# Nanobody design review: a Bacteroides DUF1911 protein

The target is a DUF1911 domain-containing protein from Bacteroides.

Target sequence: MEVRDKLNTAEKYQSLIDMKRAFISEELKDLGELEQEKILGHPVDDDIIFNISYSIFEEQKAIFIALYSKGEAIRNLIPEYRSLIDYMDKGWNKIGGYVQMIWMLSCGIMLNTPLSEFEKMTVLVKAQGLKDFLIDFLIRYKIPAWDISTNDFVDIRPYKGLQDVILLSKQDKEKAVNRLKTYLSKEWYRGHSDCGWHDNHKTASIHFGYWSFESGALVKILGLDDSSLKGLQYYPYDMVHWDENRNDINNTG

Starting nanobody, numbered sequentially along the chain: QVQLVESGGGMVQPGGSLRLSCAASGFYVKYRNMSWVRRAPGKGPEWVSTISGFPGDTSYADSVKGRFTISRDNAKNTLYLQMNSLKPEDTALYYCTAVPASSIFYSPLNPFYWGQGTQVTVSS

Modelled complex:
């Protein structure tokens, strides 16, 4: 199996996955104890429950990304993504969750997630009042009645660059693809310099992969020809092109 | 609510020692990468030290290695920084920060949670 992110080996991706699954198991045990205390009528700090749930969501998301980076078949990622939405429902909040929401919505679009599952994420956006142009744009693909509530971004870098891609696509899709190529090659990594994962590639045991899932979602939403983006660093080509057009198995009968 | 409350700062002569504490509420420190960050007068924030959520590995900036020791007490939900052989250049406002252990969006200098800081002044 060939890895998709060559900054780590398949063995190192798997070791990271196993370690995080063990960590989640410990967190689930703590949650079970806290929930049992609540059932018994004992006082429990709901912030602790939320923060354990948030940590589980972060760990499970790192596992999902590492599976993609390791080369896992996209069909096998769909159940993992569905499970990840359930963790997000319990553990996400908008404080520090902006990039998480962009990436989760983007993966939902590329994986053709049913509307009923996708809406679990949009409920969180509404409930916590997250206002952002890119998030509204992504949601509107699945929910055409969704309002674009702002032209502002929670974080301008790098995501404002995608507004340029959207605007160009209305006039010249080739120029939009070229702008997206600049976003990927020049802006994406540098625009995430404040993220905790930014230097993970320097330590193979913690690197789960660098992916611009929002770029893949835009290619699908805007109908862009991404042939020139295949193999470009950070571009999730396989997730955009997993084959929904095939019926079950082939037509050999 | 999540809170990080630093204490233990003060004035000390060069060569002296201080122990900073950071009491956390609303989350368990054992499930976070906990860091000390400092801001000296006229300078931007500088990472000092980190203890990982699991398995608890420690790391230090070169400028403090051998003099400072980060530790935590999971039962008290508290982070510590033992500072020995203090120098005038250690004068700064010291912050406790928290980042989820597997975060893909946060760093010690852009963390999920910040404290309000405790002042350390090393007078010559």
């Amino acid at each position: 199996m060939e890895v998709r992110d060559k900054l780590n080996t398949a063995e190192k991706y798997q070791s990271l996955i196993d370690m995080k699954r063990a960590f989640i198991s410990e967190e689930l045990k703590d949650l079970g104890e806290l929930e049992q205390e609540k059932i018994l009528g004992h006082p429990v700090d709901d912030d602790i429950i939320f923060n354990i749930s948030y940590s589980i969501f972060e760990e499970q998301k790192a596992i999902f990304i590492a599976l993609y980076s390791k080369g896992e078949a996209i069909r096998n990622l769909i159940p993992e993504y569905r499970s990840l939405i359930d963790y997000m429902d319990k553990g996400w909040n908008k404080i520090g969750g902006y990039v998480q929401m962009i990436w989760m919505l983007s993966c939902g679009i590329m994986l053709n997630t049913p509307l009923s599952e996708f809406e679990k994420m949009t409920v969180l956006v509404k409930a916590q009042g997250l206002k952002d142009f890119l998030i509204d744009f992504l949601i509107r693909y699945k929910i055409p009645a969704w309002d674009i509530s702002t032209n502002d971004f929670v974080d301008i870098r790098p995501y404002k660059g995608l507004q340029d891609v959207i605007l160009l696509s209305k006039q010249d899709k080739e120029k939009a693809v070229n702008r997206l190529k600049t976003y990927l090659s020049k802006e994406w990594y540098r625009g995430h310099s404040d993220c905790g994962w930014h230097d993970n590639h320097k330590t193979a045991s913690i690197h789960f992969g660098y992916w611009s899932f929002e770029s893949g979602a835009l290619v699908k939403i805007l109908g862009l020809d991404d042939s020139s983006l295949k193999g470009l660093q950070y571009y999730p080509y396989d997730m955009v092109h997993w084959d929904e057009n095939r019926n079950d198995i082939n037509n050999t009968g | 609510q999540v809170q990080l409350v630093e204490s233990g700062g003060g004035m000390v002569q060069p060569g002296g020692s201080l122990r900073l504490s950071c009491a956390a509420s609303g989350f368990y420190v054992k499930y976070r990468n906990m860091s000390w960050v400092r801001r000296a007068p006229g300078k931007g924030p500088e990472w000092v030290s980190t203890i990982s959520g699991f398995p608890g590995d420690t790391s230090y900036a070169d400028s403090v290695k051998g003099r400072f020791t980060i530790s935590r007490d999971n039962a008290k939900n508290t982070l510590y920084l033992q500072m020995n052989s203090l120098k005038p250049e250690d004068t700064a406002l010291y912050y406790c920060t928290a980042v989820p252990a597997s975060s893909i969006f946060y760093s010690p200098l852009n963390p999920f949670y910040w404290g309000q800081g405790t002042q350390v002044t090393v007078s010559s």

Every structure and binding outcome here is a computed prediction, not a measurement.

## Step 1: Phe54→His and Pro55→Leu

In the binder's CDR2, Phe54 rests against target Phe23, while Pro55 has no steady contact. With both mutations, predicted association is strongly favored over the start, and this variant becomes the incumbent.

His54 keeps the Phe23 contact and hydrogen-bonds to target Glu26, Glu27 and Glu59, while Leu55 also meets Phe23. The pair probably suits a patch where carboxylates adjoin an aromatic ring.

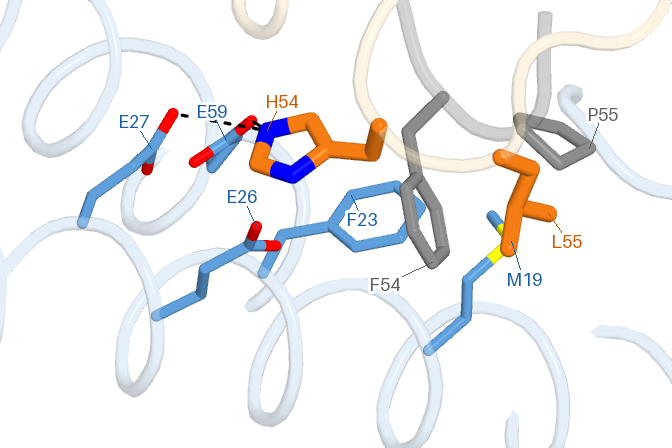
Phe54→His and Pro55→Leu, old side chains gray and new ones orange, with target Phe23, Glu26, Glu27 and Glu59 in blue. These views use one predicted model apiece and draw its polar contacts as dashes; the discussion ignores those that don't recur across predictions.

## Step 2: His54→Ile and Ile104→Tyr

Binder His54 bonds to the target's glutamates, and Ile104 in CDR3 touches target Trp197 and pairs backbones with Gly196. With these mutations, predicted binding weakens sharply, and the incumbent stays.

No reliable pose emerges. Isoleucine cannot supply histidine's side-chain hydrogen bonds, though either mutation could be responsible.

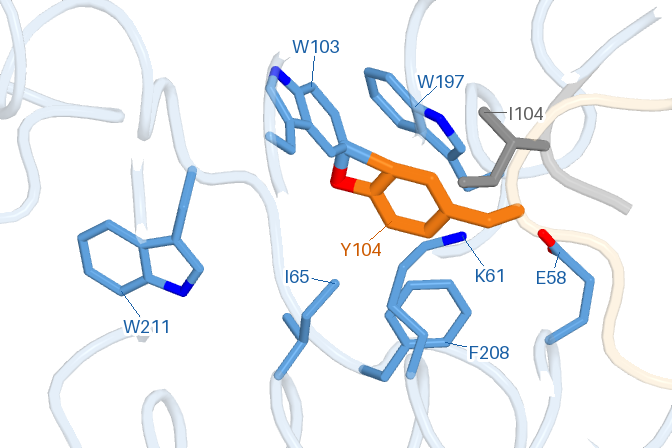
Ile104→Tyr with target Lys61, Trp103, Trp197 and Phe208.

## Step 3: Lys30→Pro and Pro100→Tyr

Binder Lys30 in CDR1 forms a salt bridge with target Asp30, and Pro100 in CDR3 lies against target Tyr54. The variant's modeled grip loosens greatly, so it is dropped.

Its placement is uncertain. Losing the charge may matter, as may reshaping the loops by adding and removing proline.

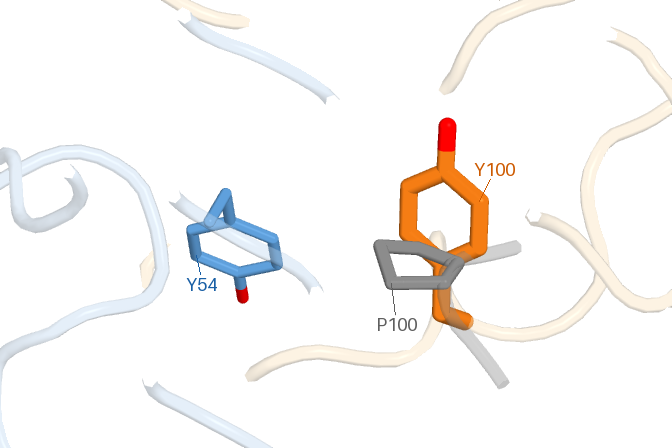
Pro100→Tyr, overlaid on the earlier design's pose, with target Tyr54.

## Step 4: Tyr28→Phe and Tyr31→Asn

In CDR1, Tyr28 touches target Asp30, Ile48 and Ile52. Binder Tyr31 contacts target Glu27 and Ile52 and hydrogen-bonds to Asp30 and the Glu26 backbone. Where both mutations are made, predicted affinity slips steeply, and neither is kept.

Without a dependable pose, lost tyrosine packing and hydrogen bonding is only a plausible cause.

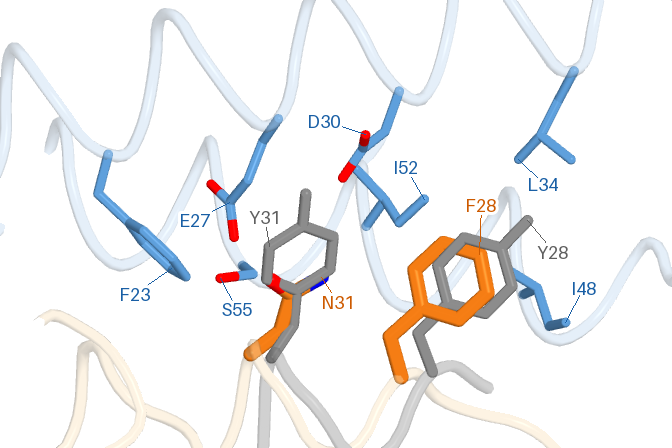
Tyr28→Phe and Tyr31→Asn with target Glu27, Asp30, Ile48 and Ile52.

## Step 5: Gly26→His and Leu55→Trp

The backbone of CDR1 Gly26 bonds to target Ile48 and Asn51, and binder Leu55 touches target Phe23. Predicted association is on par with the incumbent, which remains.

The pose shifts. Binder His26 trades the Ile48 bond for contacts with target Asp45 and Asp47, and Trp55 adds target Met19. Packing lost elsewhere, on target Asn51 and Trp197, may offset these gains.

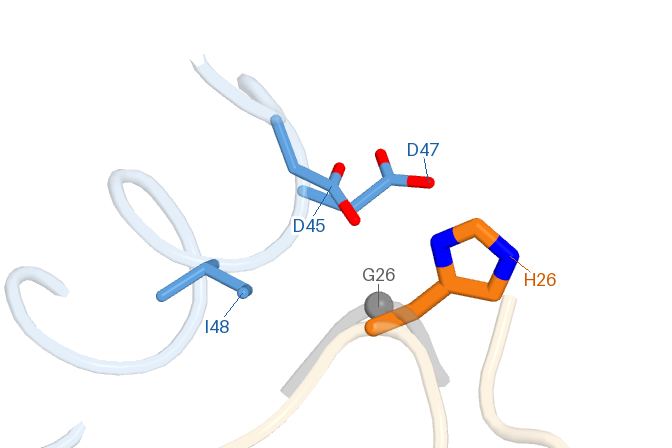
Gly26→His with target Asp45, Asp47 and Ile48.

## Step 6: Arg32→Phe and Ile104→Phe

Arg32 in CDR1 hydrogen-bonds to target Asn51 and Ser55, while binder Ile104 meets target Gly196 and Trp197. With both phenylalanines, predicted binding improves, giving a new incumbent.

Phe32 rests on Asn51 without arginine's bonds. Phe104 reaches target Lys61, Ile65, Trp103 and Phe208 and adds backbone hydrogen bonds. Binder Val2, Phe112 and Tyr113 also gain packing. Greater nonpolar burial may explain the gain, but neither mutation is isolated.

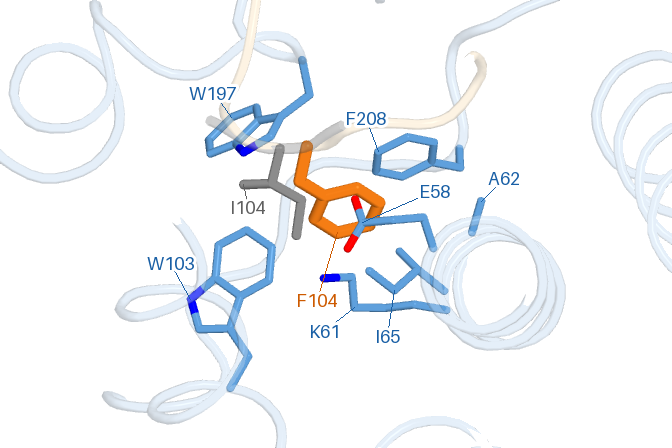
Ile104→Phe with target Lys61, Ile65, Trp103, Trp197 and Phe208.

## Step 7: Tyr31→Lys and Phe32→His

Binder Tyr31 spans target Glu26, Glu27, Asp30 and Ile52, and Phe32 touches target Asn51. This variant's computed grip loosens markedly, leaving the incumbent in place.

No trustworthy pose shows why. A positive charge near the acids may be a poor substitute for tyrosine's ring.

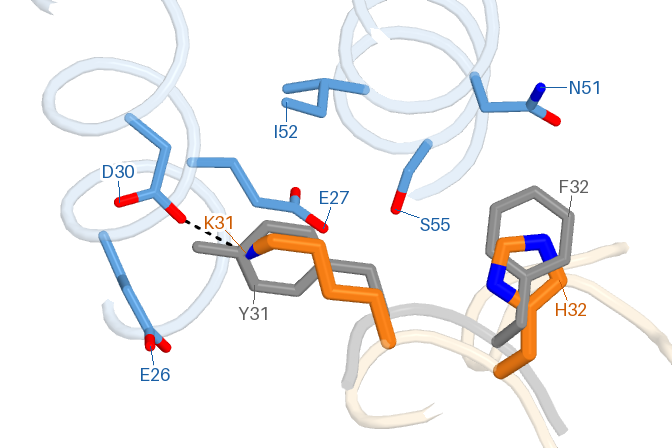
Tyr31→Lys and Phe32→His with target Glu26, Glu27, Asp30 and Asn51.

## Step 8: Phe32→Met and Leu55→Pro

Binder Phe32 and Leu55 lean on target Asn51 and Phe23, respectively. Where both are replaced, predicted affinity slips, and the incumbent stands.

Met32 still touches Asn51, but Pro55 meets target Met19 instead of Phe23, and binder His54 loses target Glu27. Proline may hold its neighbor less favorably.

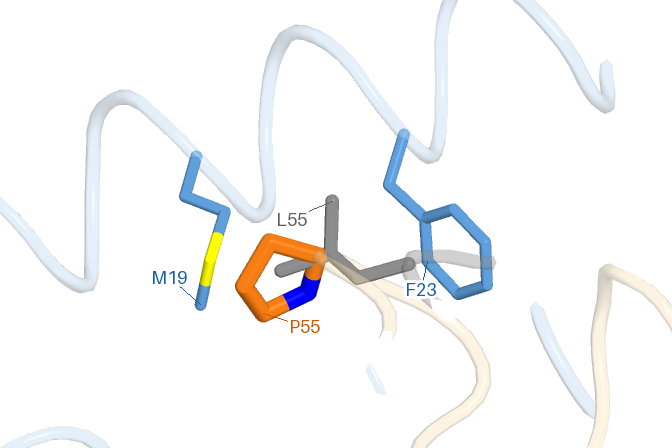
Leu55→Pro with target Met19 and Phe23.

## Step 9: Phe27→Tyr and His54→Trp

Phe27 in CDR1 touches target Asn51, and binder His54 engages target Phe23 and the glutamates. Modeled association roughly matches that of the incumbent, which is retained.

Tyr27 keeps the Asn51 contact. Trp54 covers target Phe23, Glu26 and Glu27 but hydrogen-bonds only to Glu59, while binder Tyr31 and Leu55 lose packing. The larger ring may compensate for these losses.

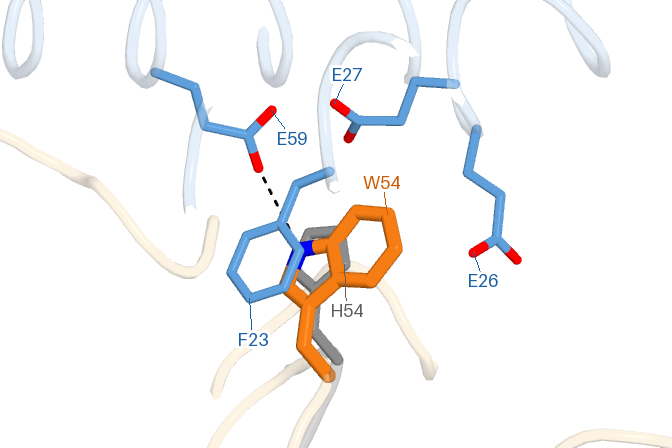
His54→Trp with target Phe23, Glu26, Glu27 and Glu59.

## Step 10: Asp57→Glu and Phe104→Ile

Asp57 in CDR2 has no lasting contact, while binder Phe104 sits among target Trp103, Trp197 and Phe208. With these mutations, predicted binding holds steady, and the incumbent is unchanged.

Glu57 also finds no steady partner. Ile104 packs less widely but keeps the backbone bonds to target Gly196 and Trp197, suggesting that a ring is dispensable here.

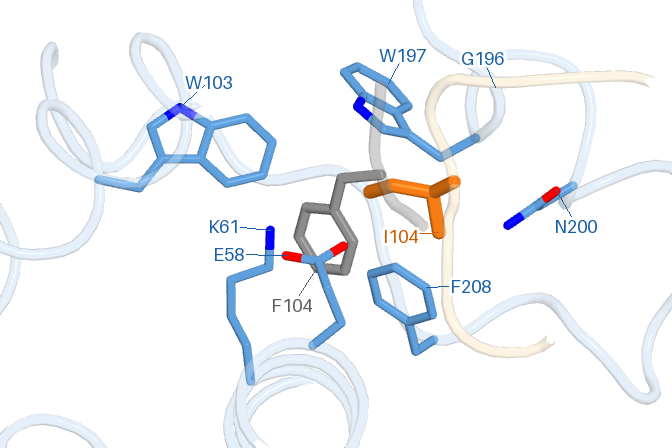
Phe104→Ile with target Trp103, Gly196, Trp197 and Phe208.

## Step 11: Tyr31→Lys and Phe32→Met

Binder Tyr31 bonds to target Glu26 and Asp30, and Phe32 lies on target Asn51. The variant's expected grip loosens greatly, and it is set aside.

Lys31 forms a salt bridge with Asp30, but binder Lys30 loses its own, and tyrosine's contacts with target Glu26 and Glu27 disappear. Met32 only grazes Asn51. The new charge apparently duplicates a role at the cost of packing.

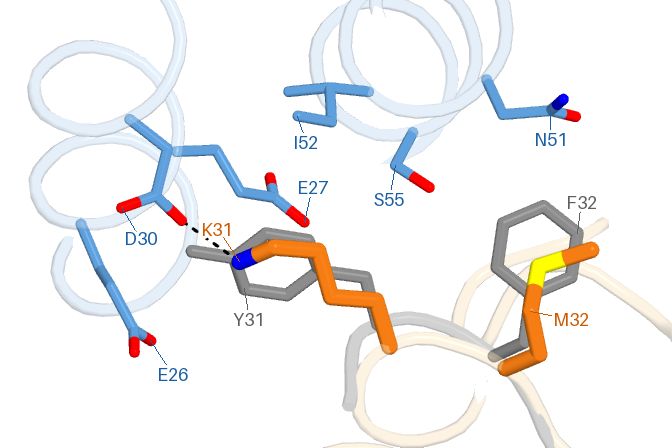
Tyr31→Lys and Phe32→Met with target Glu26, Asp30, Asn51 and Ile52.

## Step 12: Leu55→Pro and Phe104→Ile

Binder Leu55 touches target Phe23, and Phe104 occupies the target's aromatic cluster. Where both revert, predicted affinity falls far, so the incumbent stays.

Pro55 has no stable contact, and binder His54 loses its bonds to target Glu27 and Glu59. Ile104 makes the same contacts as in step 10, which points to proline as the likelier cause.

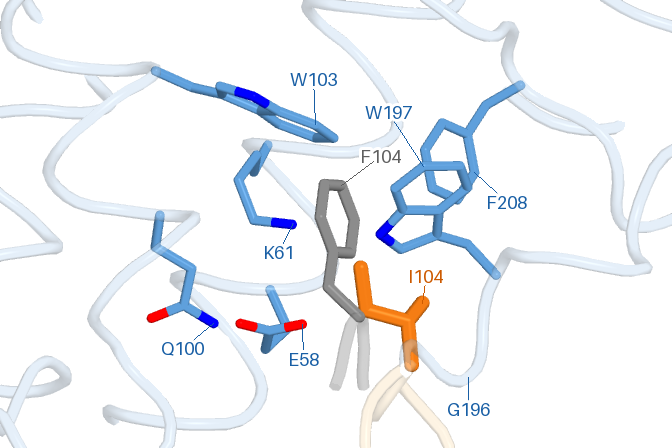
Phe104→Ile with target Gln100, Gly196, Trp197 and Phe208.

## Step 13: Tyr28→His and Tyr31→Asn

Both binder tyrosines contact target Asp30 and Ile52. For the binder carrying these mutations, predicted association is strongly disfavored relative to the incumbent, which remains.

As in step 4, the pose is unresolved. The shared Tyr31→Asn is suspect, though never tested alone.

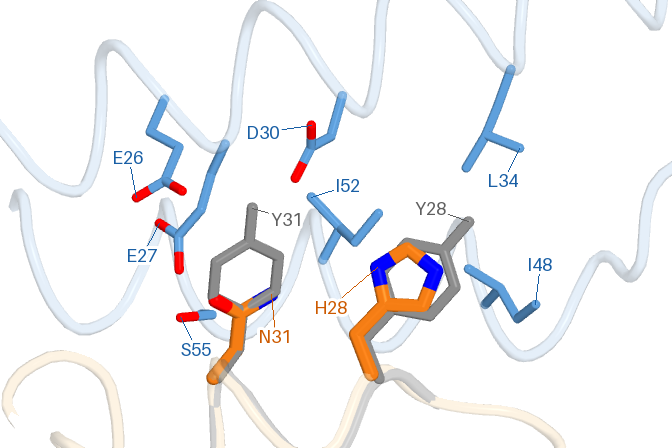
Tyr28→His and Tyr31→Asn with target Asp30, Ile48 and Ile52.

## Step 14: Ala101→Pro and Phe104→Ile

In CDR3, Ala101 lacks a steady contact, and Phe104 fills the target's aromatic cluster. With both mutations, predicted binding improves greatly, and the variant becomes the incumbent.

Pro101 meets target Glu59, and Ile104 retains target Lys61, Trp103 and Trp197. Binder Ser102 gains hydrogen bonds to Glu59 and Lys61, while His54 releases Glu59. Given step 10, proline plausibly helps by setting the loop's shape, perhaps together with the smaller Ile104.

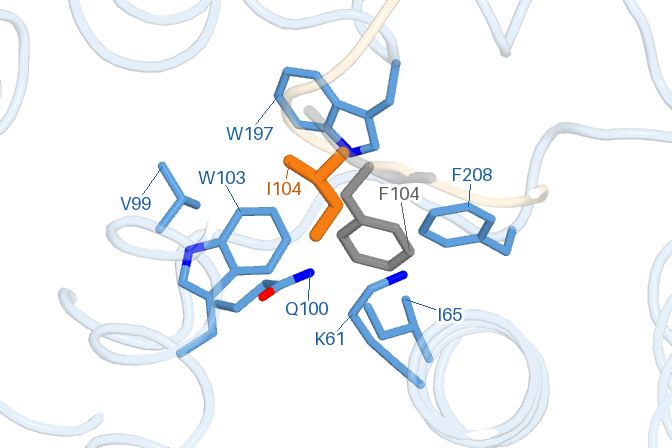
Phe104→Ile with target Lys61, Trp103, Trp197 and Phe208.

## Step 15: His54→Tyr and Ile104→Phe

Binder His54 bonds to target Glu26 and Glu27, and Ile104 touches target Lys61, Trp103 and Trp197. The variant's modeled grip loosens sharply, and the incumbent stands.

Phe104 packs more widely, but Tyr54 makes no hydrogen bonds to the target. Binder Leu55 loses target Phe23, and Pro101 loses target Glu59. These losses probably outweigh the added packing.

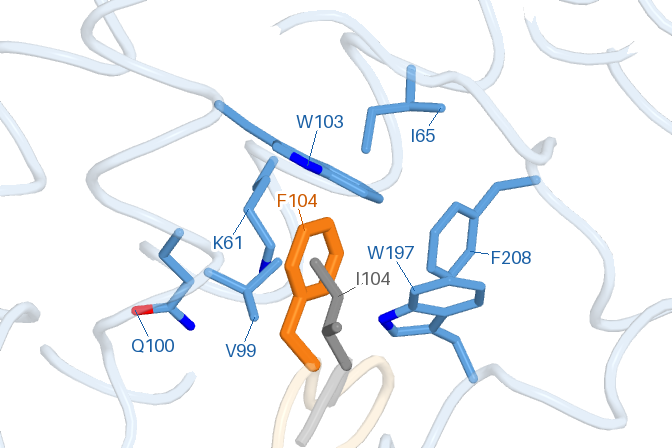
Ile104→Phe with target Val99, Gln100, Trp103, Trp197 and Phe208.

## The resulting design

The best design comes from step 14 and is predicted to bind far better than the start, with a confidently modeled interface. It carries Arg32→Phe, Phe54→His, Pro55→Leu and Ala101→Pro, with position 104 back at isoleucine.

Final sequence: QVQLVESGGGMVQPGGSLRLSCAASGFYVKYFNMSWVRRAPGKGPEWVSTISGHLGDTSYADSVKGRFTISRDNAKNTLYLQMNSLKPEDTALYYCTAVPPSSIFYSPLNPFYWGQGTQVTVSS

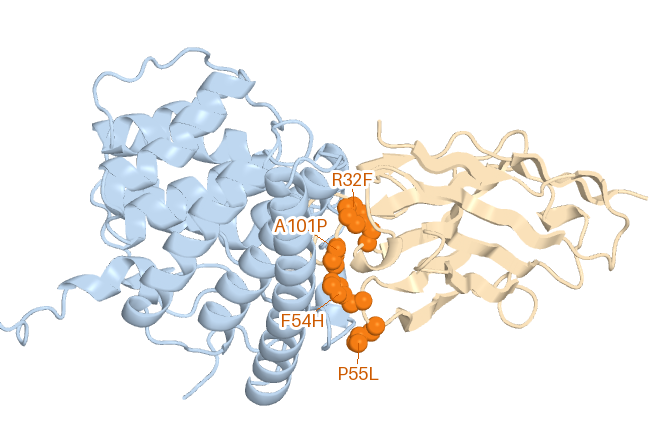
The final complex, target pale blue and binder pale orange, with side chains that differ from the start as orange spheres.

## What this target wants

Because mutations come in pairs, preferences at single positions are inferences. In CDR1, the predictions favor keeping Tyr28, Lys30 and Tyr31 around target Asp30, with Phe32 against target Asn51. In CDR2, they favor a ring at 54 that hydrogen-bonds to the target's glutamates, as histidine and tryptophan do, beside a sizable nonpolar residue at 55 for target Phe23.

In CDR3, they favor prolines at 100 and 101, Ser102 bonding to target Glu59, and a hydrophobic residue at 104 whose backbone pairs with target Gly196 and Trp197. Isoleucine suffices there. The predictions argue against replacing binder Tyr31, restoring Pro55, or gaining packing at the cost of all the hydrogen bonds from position 54.